# Shaping a nanobody against a nicotinate-nucleotide adenylyltransferase

The surface this nanobody covers is built from several β-strands and the loops and helices around them, mixing hydrophobic, polar and basic side chains. It belongs to a probable nicotinate-nucleotide adenylyltransferase from Pseudomonadota.

Target: MQTIGLLGGTFNPIHFGHLRMAQELADSLSLSAVKFIPSANPPHKPPPQVSSEHRSAMVQLAITGNSQFQFDGRELSRAGASYTVETLESLRDEFGDSASLILIMGSDAFTKLNTWHRWQELIQLCHIALVQRPASTNKESLTKELETFLHNHYTEHVEDLHESSAGLITMQAITPLEISSTAIRQALQLKHSARYLMPENVLDYIAAKQLFSAVSA

Starting nanobody: QVQLVESGGGLVQAGGSLRLSCAASGAITRDFEMTWFRQAPGKEREFVAAVAWGGPETTYLPSVKGRFTISRDNAKNTVYLQMSSLKPEDTAVYYCGGGEDDYVGEGEGALYWGQGTQVTVSS

Every structure and binding outcome here is computed, not measured. Substitutions are always made in the current lead, whose residues are numbered sequentially rather than by an antibody scheme.

## Trial 1: E33→I

E33 sits in CDR1, with no assignable contacts because the starting nanobody cannot be placed reliably. The variant's predicted affinity rises far above the start's. I33 rests against target P46, whose ring probably prefers a hydrocarbon neighbour to a carboxylate. This becomes the current lead.

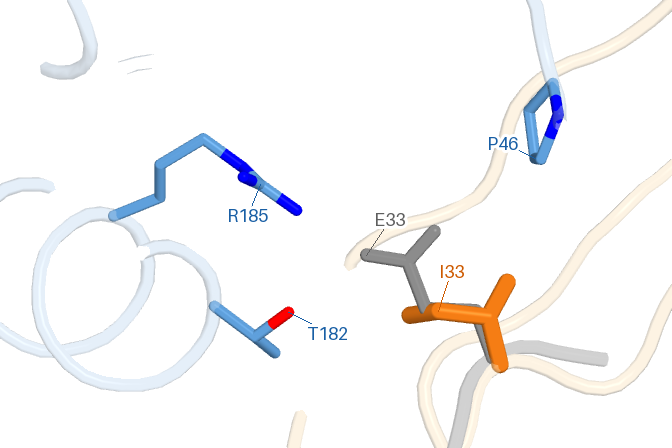
E33→I, with the old side chain gray, the new one orange, and target P46, T182 and R185 blue. The close-ups each come from a single predicted structure, whose polar contacts are dashed; the text counts only contacts that most of the models share.

## Trial 2: A52→V/A110→F/L111→P

Both alanines, in CDR2 and CDR3, only graze the target, while L111 contacts target D108 and makes a backbone hydrogen bond to K112. The computed verdict is improved binding, and all three are kept. V52 meets target T182, F110 covers target K45 and P46, and P111 leans on target K112, although I33 loses its contact. Filling underused space plausibly helps, but the credit cannot be divided yet.

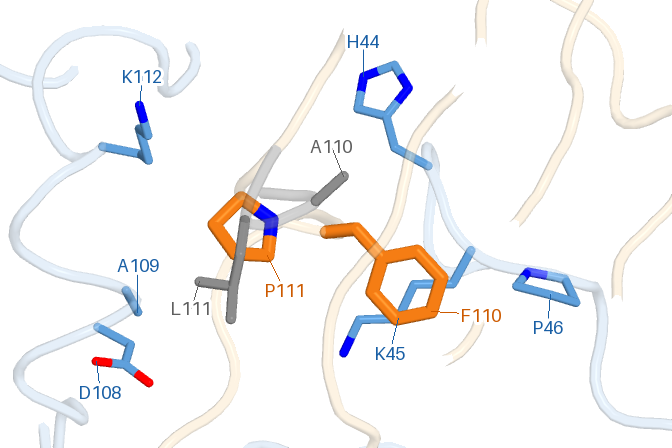
L111→P and A110→F, with target H44, K45, P46, D108 and K112.

## Trial 3: F110→G

This removes the ring lying on target K45 and P46. Of the two designs, the current lead is predicted to bind far better. Glycine hardly reaches the target, and binder F37 and E106 also lose contacts, suggesting that the ring helps seat other parts of the interface.

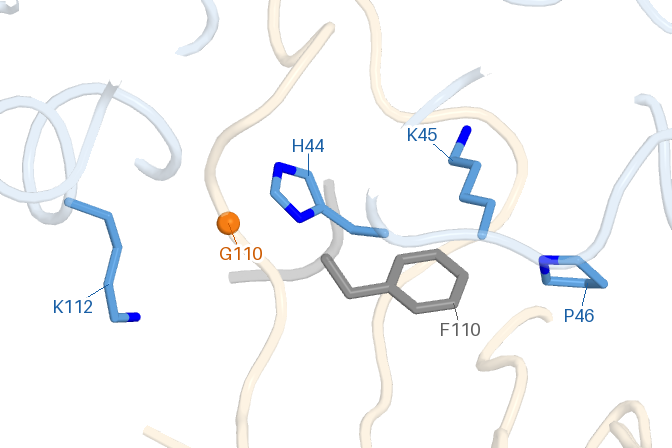
F110→G, with target H44, K45, P46 and K112.

## Trial 4: E57→D

In CDR2, E57 forms a salt bridge with target R185. Shortening it is a predicted loss for binding. D57 only brushes target Q186 and Q189; one methylene shorter, it apparently cannot reach the arginine.

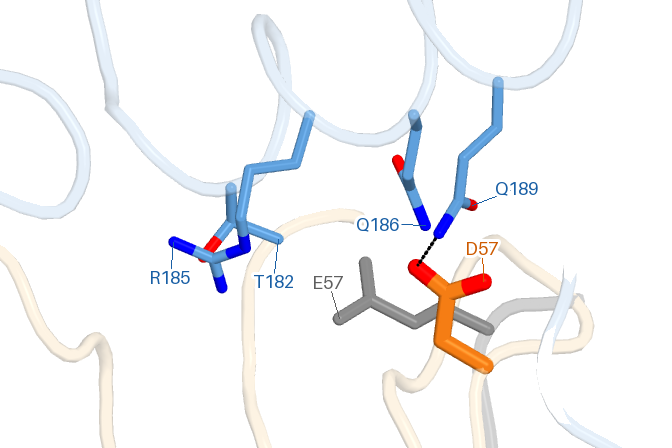
E57→D, with target R185, Q186 and Q189.

## Trial 5: Y112→M

The binder's Y112, in CDR3, lies against the target's K112. With methionine there, modelled binding goes down. M112 finds no lasting partner, and binder P111 also leaves the lysine. A flat ring probably supports that side chain better than a flexible thioether does.

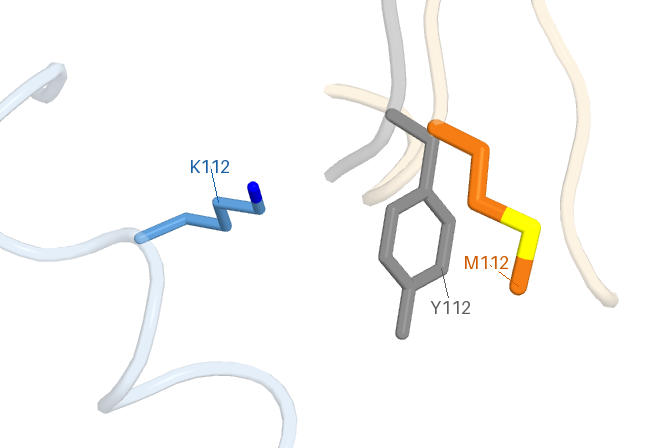
Y112→M, with target K112.

## Trial 6: A27→I/D101→L/P111→I

CDR1's A27 grazes target T137; in CDR3, D101 pairs with target R185 and P111 touches target K112. The complex is predicted to form far less readily, and no reliable pose emerges. Losing the salt bridge is a plausible cause, though it is not isolated.

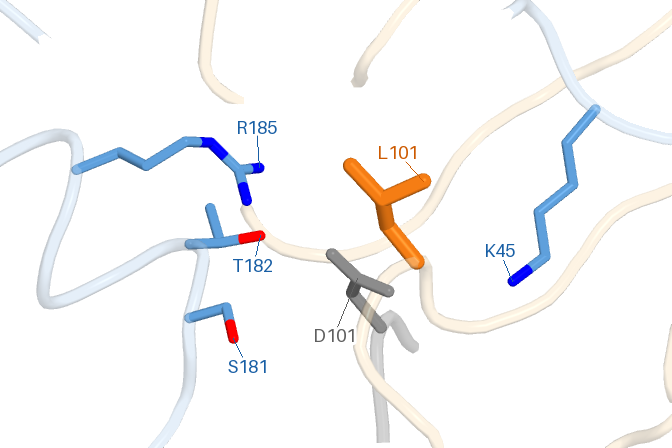
D101→L, with target K45, S181, T182 and R185.

## Trial 7: V104→E

CDR3's V104 contacts target M21, V131 and R133 and pairs backbones with G106. Predicted affinity stays about level, so the current lead stands. E104 lies against target L7 and M21 and keeps the backbone hydrogen bond, which may matter more here than the side chain.

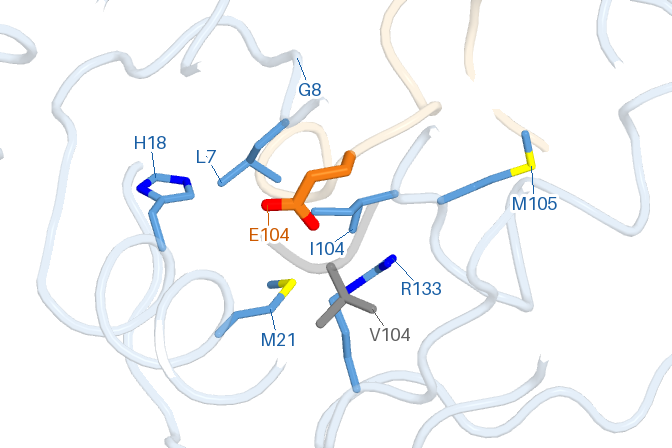
V104→E, with target L7, M21 and R133 and the old binder laid onto the new pose.

## Trial 8: F110→A

The ring on target K45 and P46 is cut back to a methyl. The computed verdict is weaker binding. A110 touches target H44 instead, and binder E106 loses its hold on target G9 and T10. Binder I33 and T59 pick up target P46, apparently without making up for the ring.

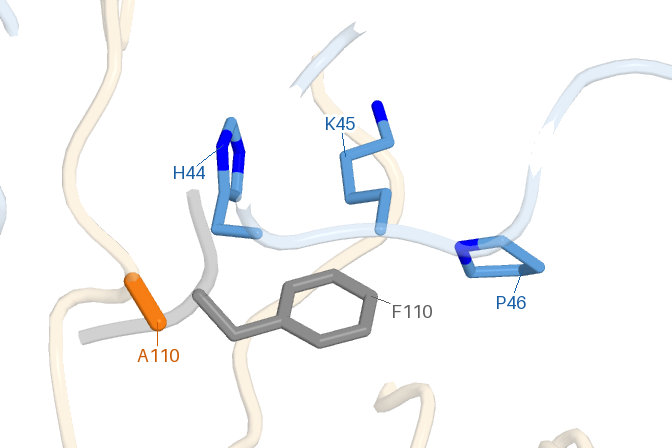
F110→A, with target H44, K45 and P46.

## Trial 9: D31→N/D101→Q/E108→D

CDR1's D31 hydrogen-bonds to target S180, and D101 pairs with target R185. CDR3's E108 contacts target Y83 and W116 and bonds to the backbone of T84 and H117. The current lead is the better predicted binder by a wide margin. N31 and Q101 make only glancing contact, while D108 keeps target T84 and W116 but loses Y83 and H117. Lost charge and shorter reach could both contribute.

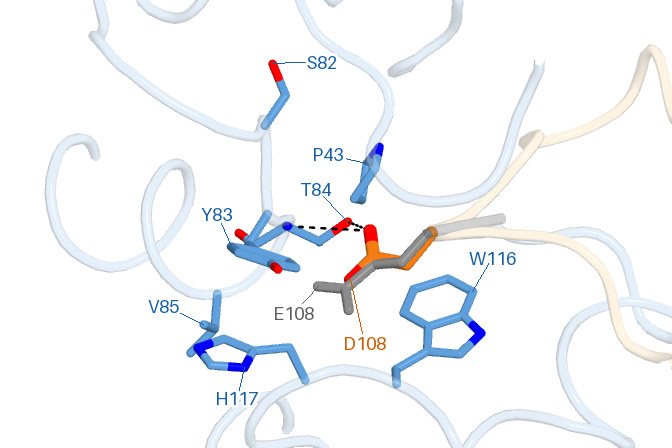
E108→D, with target Y83, T84, W116 and H117.

## Trial 10: V52→S/E108→W/F110→S

V52 touches target T182, E108 bonds to target T84 and H117, and F110 covers target K45 and P46. The combination is a large predicted loss. W108 reaches target L6, G8, I37 and L103, among others, but the glutamate's hydrogen bonds vanish and both serines largely disengage. The added packing apparently cannot repay these losses.

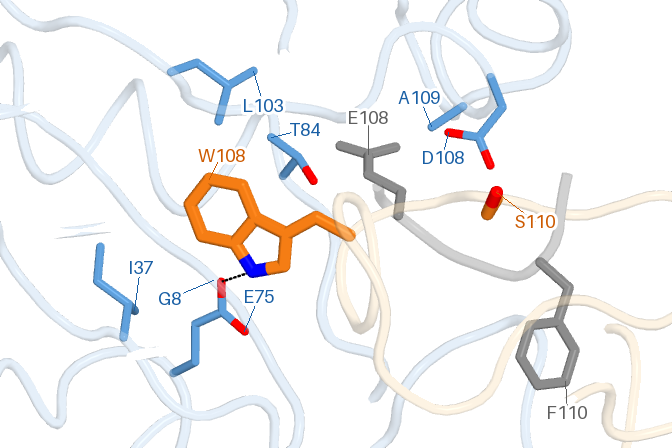
E108→W and F110→S, with target G8, I37, T84 and L103 and the old binder laid onto the new pose.

## Trial 11: F110→I

A branched aliphatic group replaces the ring on target K45 and P46. Expected binding drops sharply. I110 shifts to target H44, and binder F37 loses target K45. Hydrophobicity alone seems insufficient; the ring's shape and reach probably count.

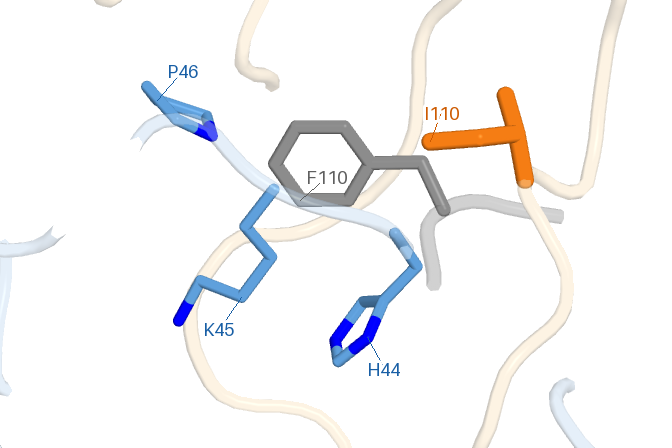
F110→I, with target H44, K45 and P46.

## Trial 12: E100→Y

In CDR3, E100 forms a salt bridge with target R133. With tyrosine, the complex is predicted to form more readily, and the variant becomes the current lead. Y100 has no persistent target partner, so the contacts do not explain the gain.

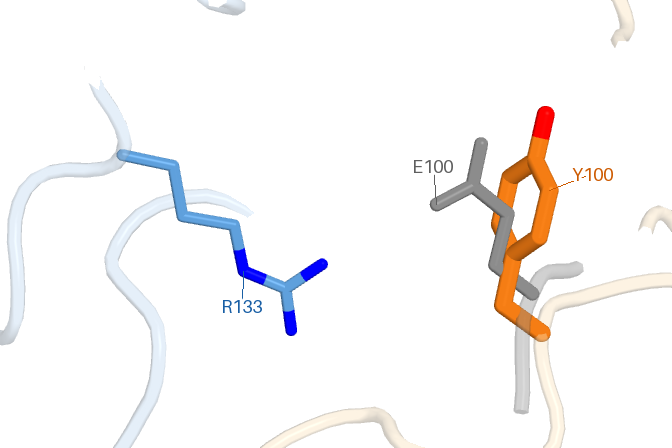
E100→Y, with target R133.

## Trial 13: G55→D/G105→I/P111→L

The backbone of CDR2's G55 bonds to target Q186, CDR3's G105 skims target G8, I104, M105 and W116, and P111 touches target K112. Predicted affinity sinks far below the current lead's. D55 touches its partner without the hydrogen bond, I105 meets target M105, and L111 moves to target D108. Binder F110 also loses a backbone bond to target H44, perhaps because the loop changes shape.

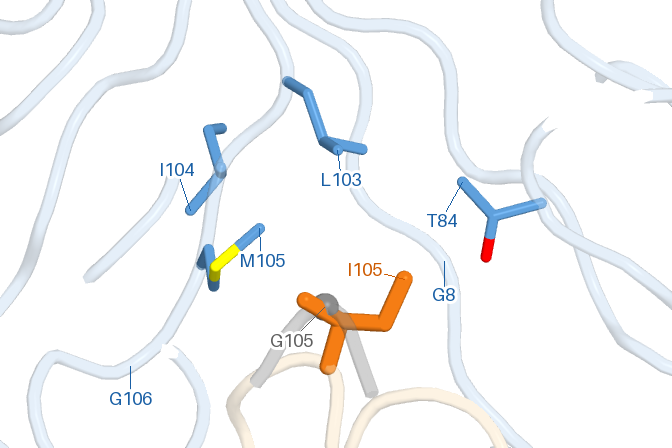
G105→I, with target G8, I104, M105 and G106.

## Trial 14: T58→I/G105→F/F110→D

CDR2's T58 grazes the target's C-terminus, G105 skims its strands, and F110 holds its H44–P46 loop. The computed verdict is much weaker binding. F105 nestles among target G8, T84, L103 and W116, but I58 stays peripheral and D110 largely releases the loop. Judging by the single substitutions, losing F110 could suffice to explain this.

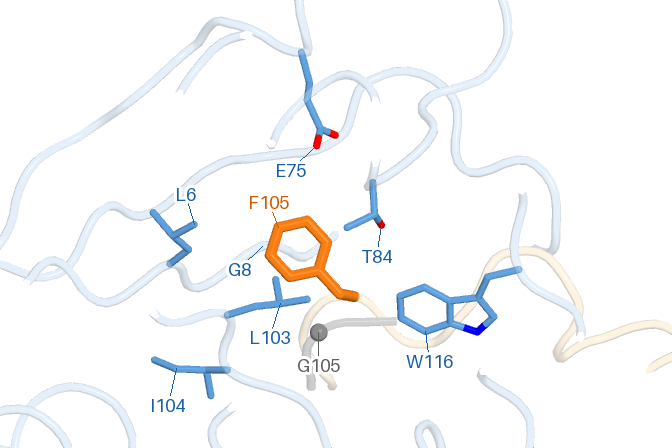
G105→F, with target G8, T84, L103 and W116.

## Trial 15: D31→V/G105→E/G109→S

D31 bonds to target S180 and touches T182, while both CDR3 glycines make only light contact. The prediction strongly prefers the current lead. E105 gains a salt bridge to target K45, but binder F37 loses that lysine, V31 gives up the hydrogen bond and S109 adds little contact. The new ion pair may come at the expense of existing packing.

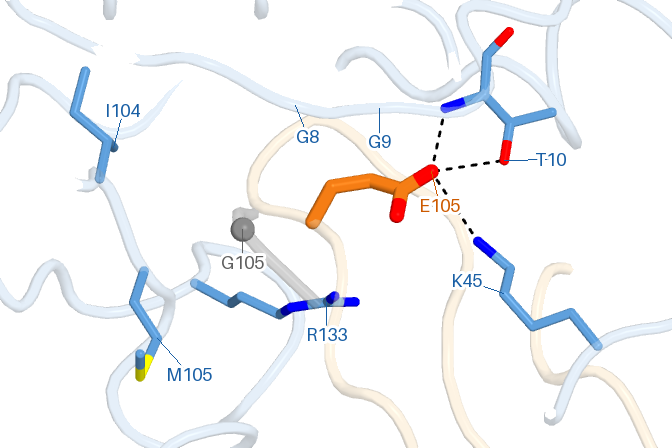
G105→E, with target G9, K45 and R133.

## Trial 16: Y103→D/V104→G/E106→H

In CDR3, Y103 and E106 now only brush target D108 and W116, respectively. V104 contacts target M21, I104 and M105 and pairs backbones with G106. The set is a predicted gain and is carried forward.

D103 hydrogen-bonds to target H15 and S181, and G104 retains the backbone bond. H106 settles among target G8, T84, L103 and W116, bonding to T84 and the backbone of I104. Two loosely engaged positions acquire specific partners, which probably outweighs the valine's lost packing, though no substitution is tested alone.

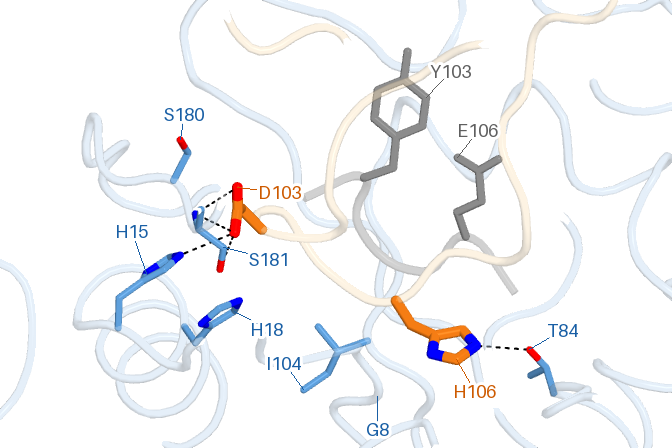
Y103→D and E106→H, with target G8, H15, T84 and S181 and the old binder laid onto the new pose.

## Trial 17: G54→A/D102→G/D103→N

CDR2's G54 grazes target Q186. D102 pairs with target K45 and bonds to the backbone of T10, while D103 holds target H15 and S181. The complex is expected to form far less readily, and the variant cannot be placed with confidence. Removing two well-connected carboxylates is the likeliest reason, although the alanine may contribute.

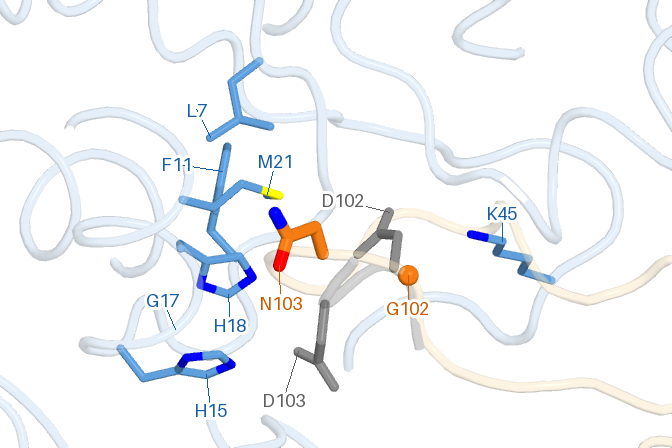
D103→N and D102→G, with target F11, H15, H18 and K45 and the variant laid onto the earlier design's pose.

## Trial 18: V52→I

V52 sits against target T182 and Q186. Add one carbon, and modelled binding falls steeply. I52 keeps both partners, while binder F110 loses its backbone bond to target H44. The extra bulk might shift the nanobody, but the contacts hardly explain so large a drop.

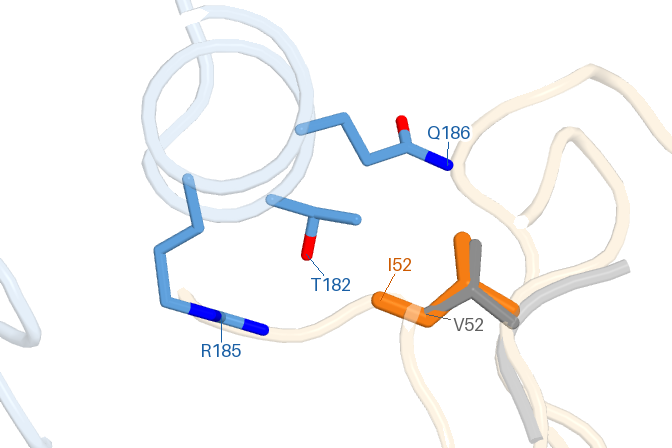
V52→I, with target T182, R185 and Q186.

## The final design

The best design comes from trial 16 and carries E33→I/A52→V/E100→Y/Y103→D/V104→G/E106→H/A110→F/L111→P. It is predicted to bind far better than the start, with a confidently modelled interface.

Final nanobody: QVQLVESGGGLVQAGGSLRLSCAASGAITRDFIMTWFRQAPGKEREFVAAVVWGGPETTYLPSVKGRFTISRDNAKNTVYLQMSSLKPEDTAVYYCGGGYDDDGGHGEGFPYWGQGTQVTVSS

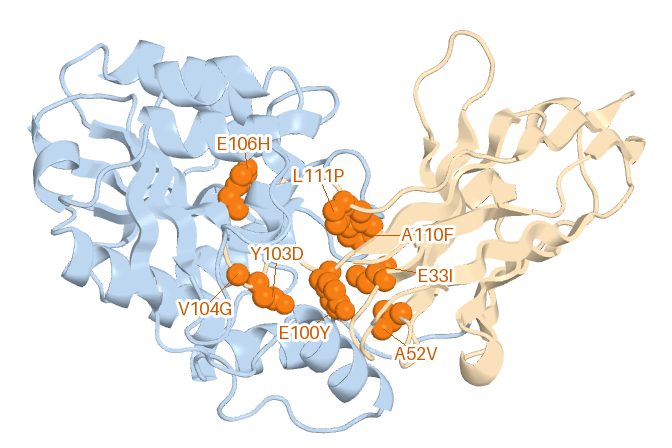
The final complex, with the target pale blue, the binder pale orange and side chains that differ from the start as orange spheres.

## What this target wants

The predictions favor a CDR3 that combines acidic groups with well-placed rings. On the acidic side, D101 pairs with target R185, D102 with target K45, and D103 with target H15 and S181, while E108 reaches the target backbone at T84 and H117. Among the rings, F110 on the target's H44–P46 loop has the strongest support, and framework F37, F47 and W113 pack around the same loop. Histidine suits position 106, beside target T84 and W116, and tyrosine is preferred to methionine at 112 and to glutamate at 100.

Outside CDR3, the predictions favor glutamate's full reach at 57, valine's size at 52, and isoleucine over glutamate at 33, even though I33's initial contact does not persist. Binder D31 and G55 add hydrogen bonds to target S180 and Q186, respectively.

Binder position 104 looks permissive provided its backbone bond survives. The predictions argue against replacing F110, shortening E57 or enlarging V52. Removing the acids at binder positions 31 and 101–103, or replacing G105 or E108, also looks risky, though that evidence comes only from combined substitutions. New contacts alone are a poor guide, since several variants gain them and are still predicted to bind much more weakly.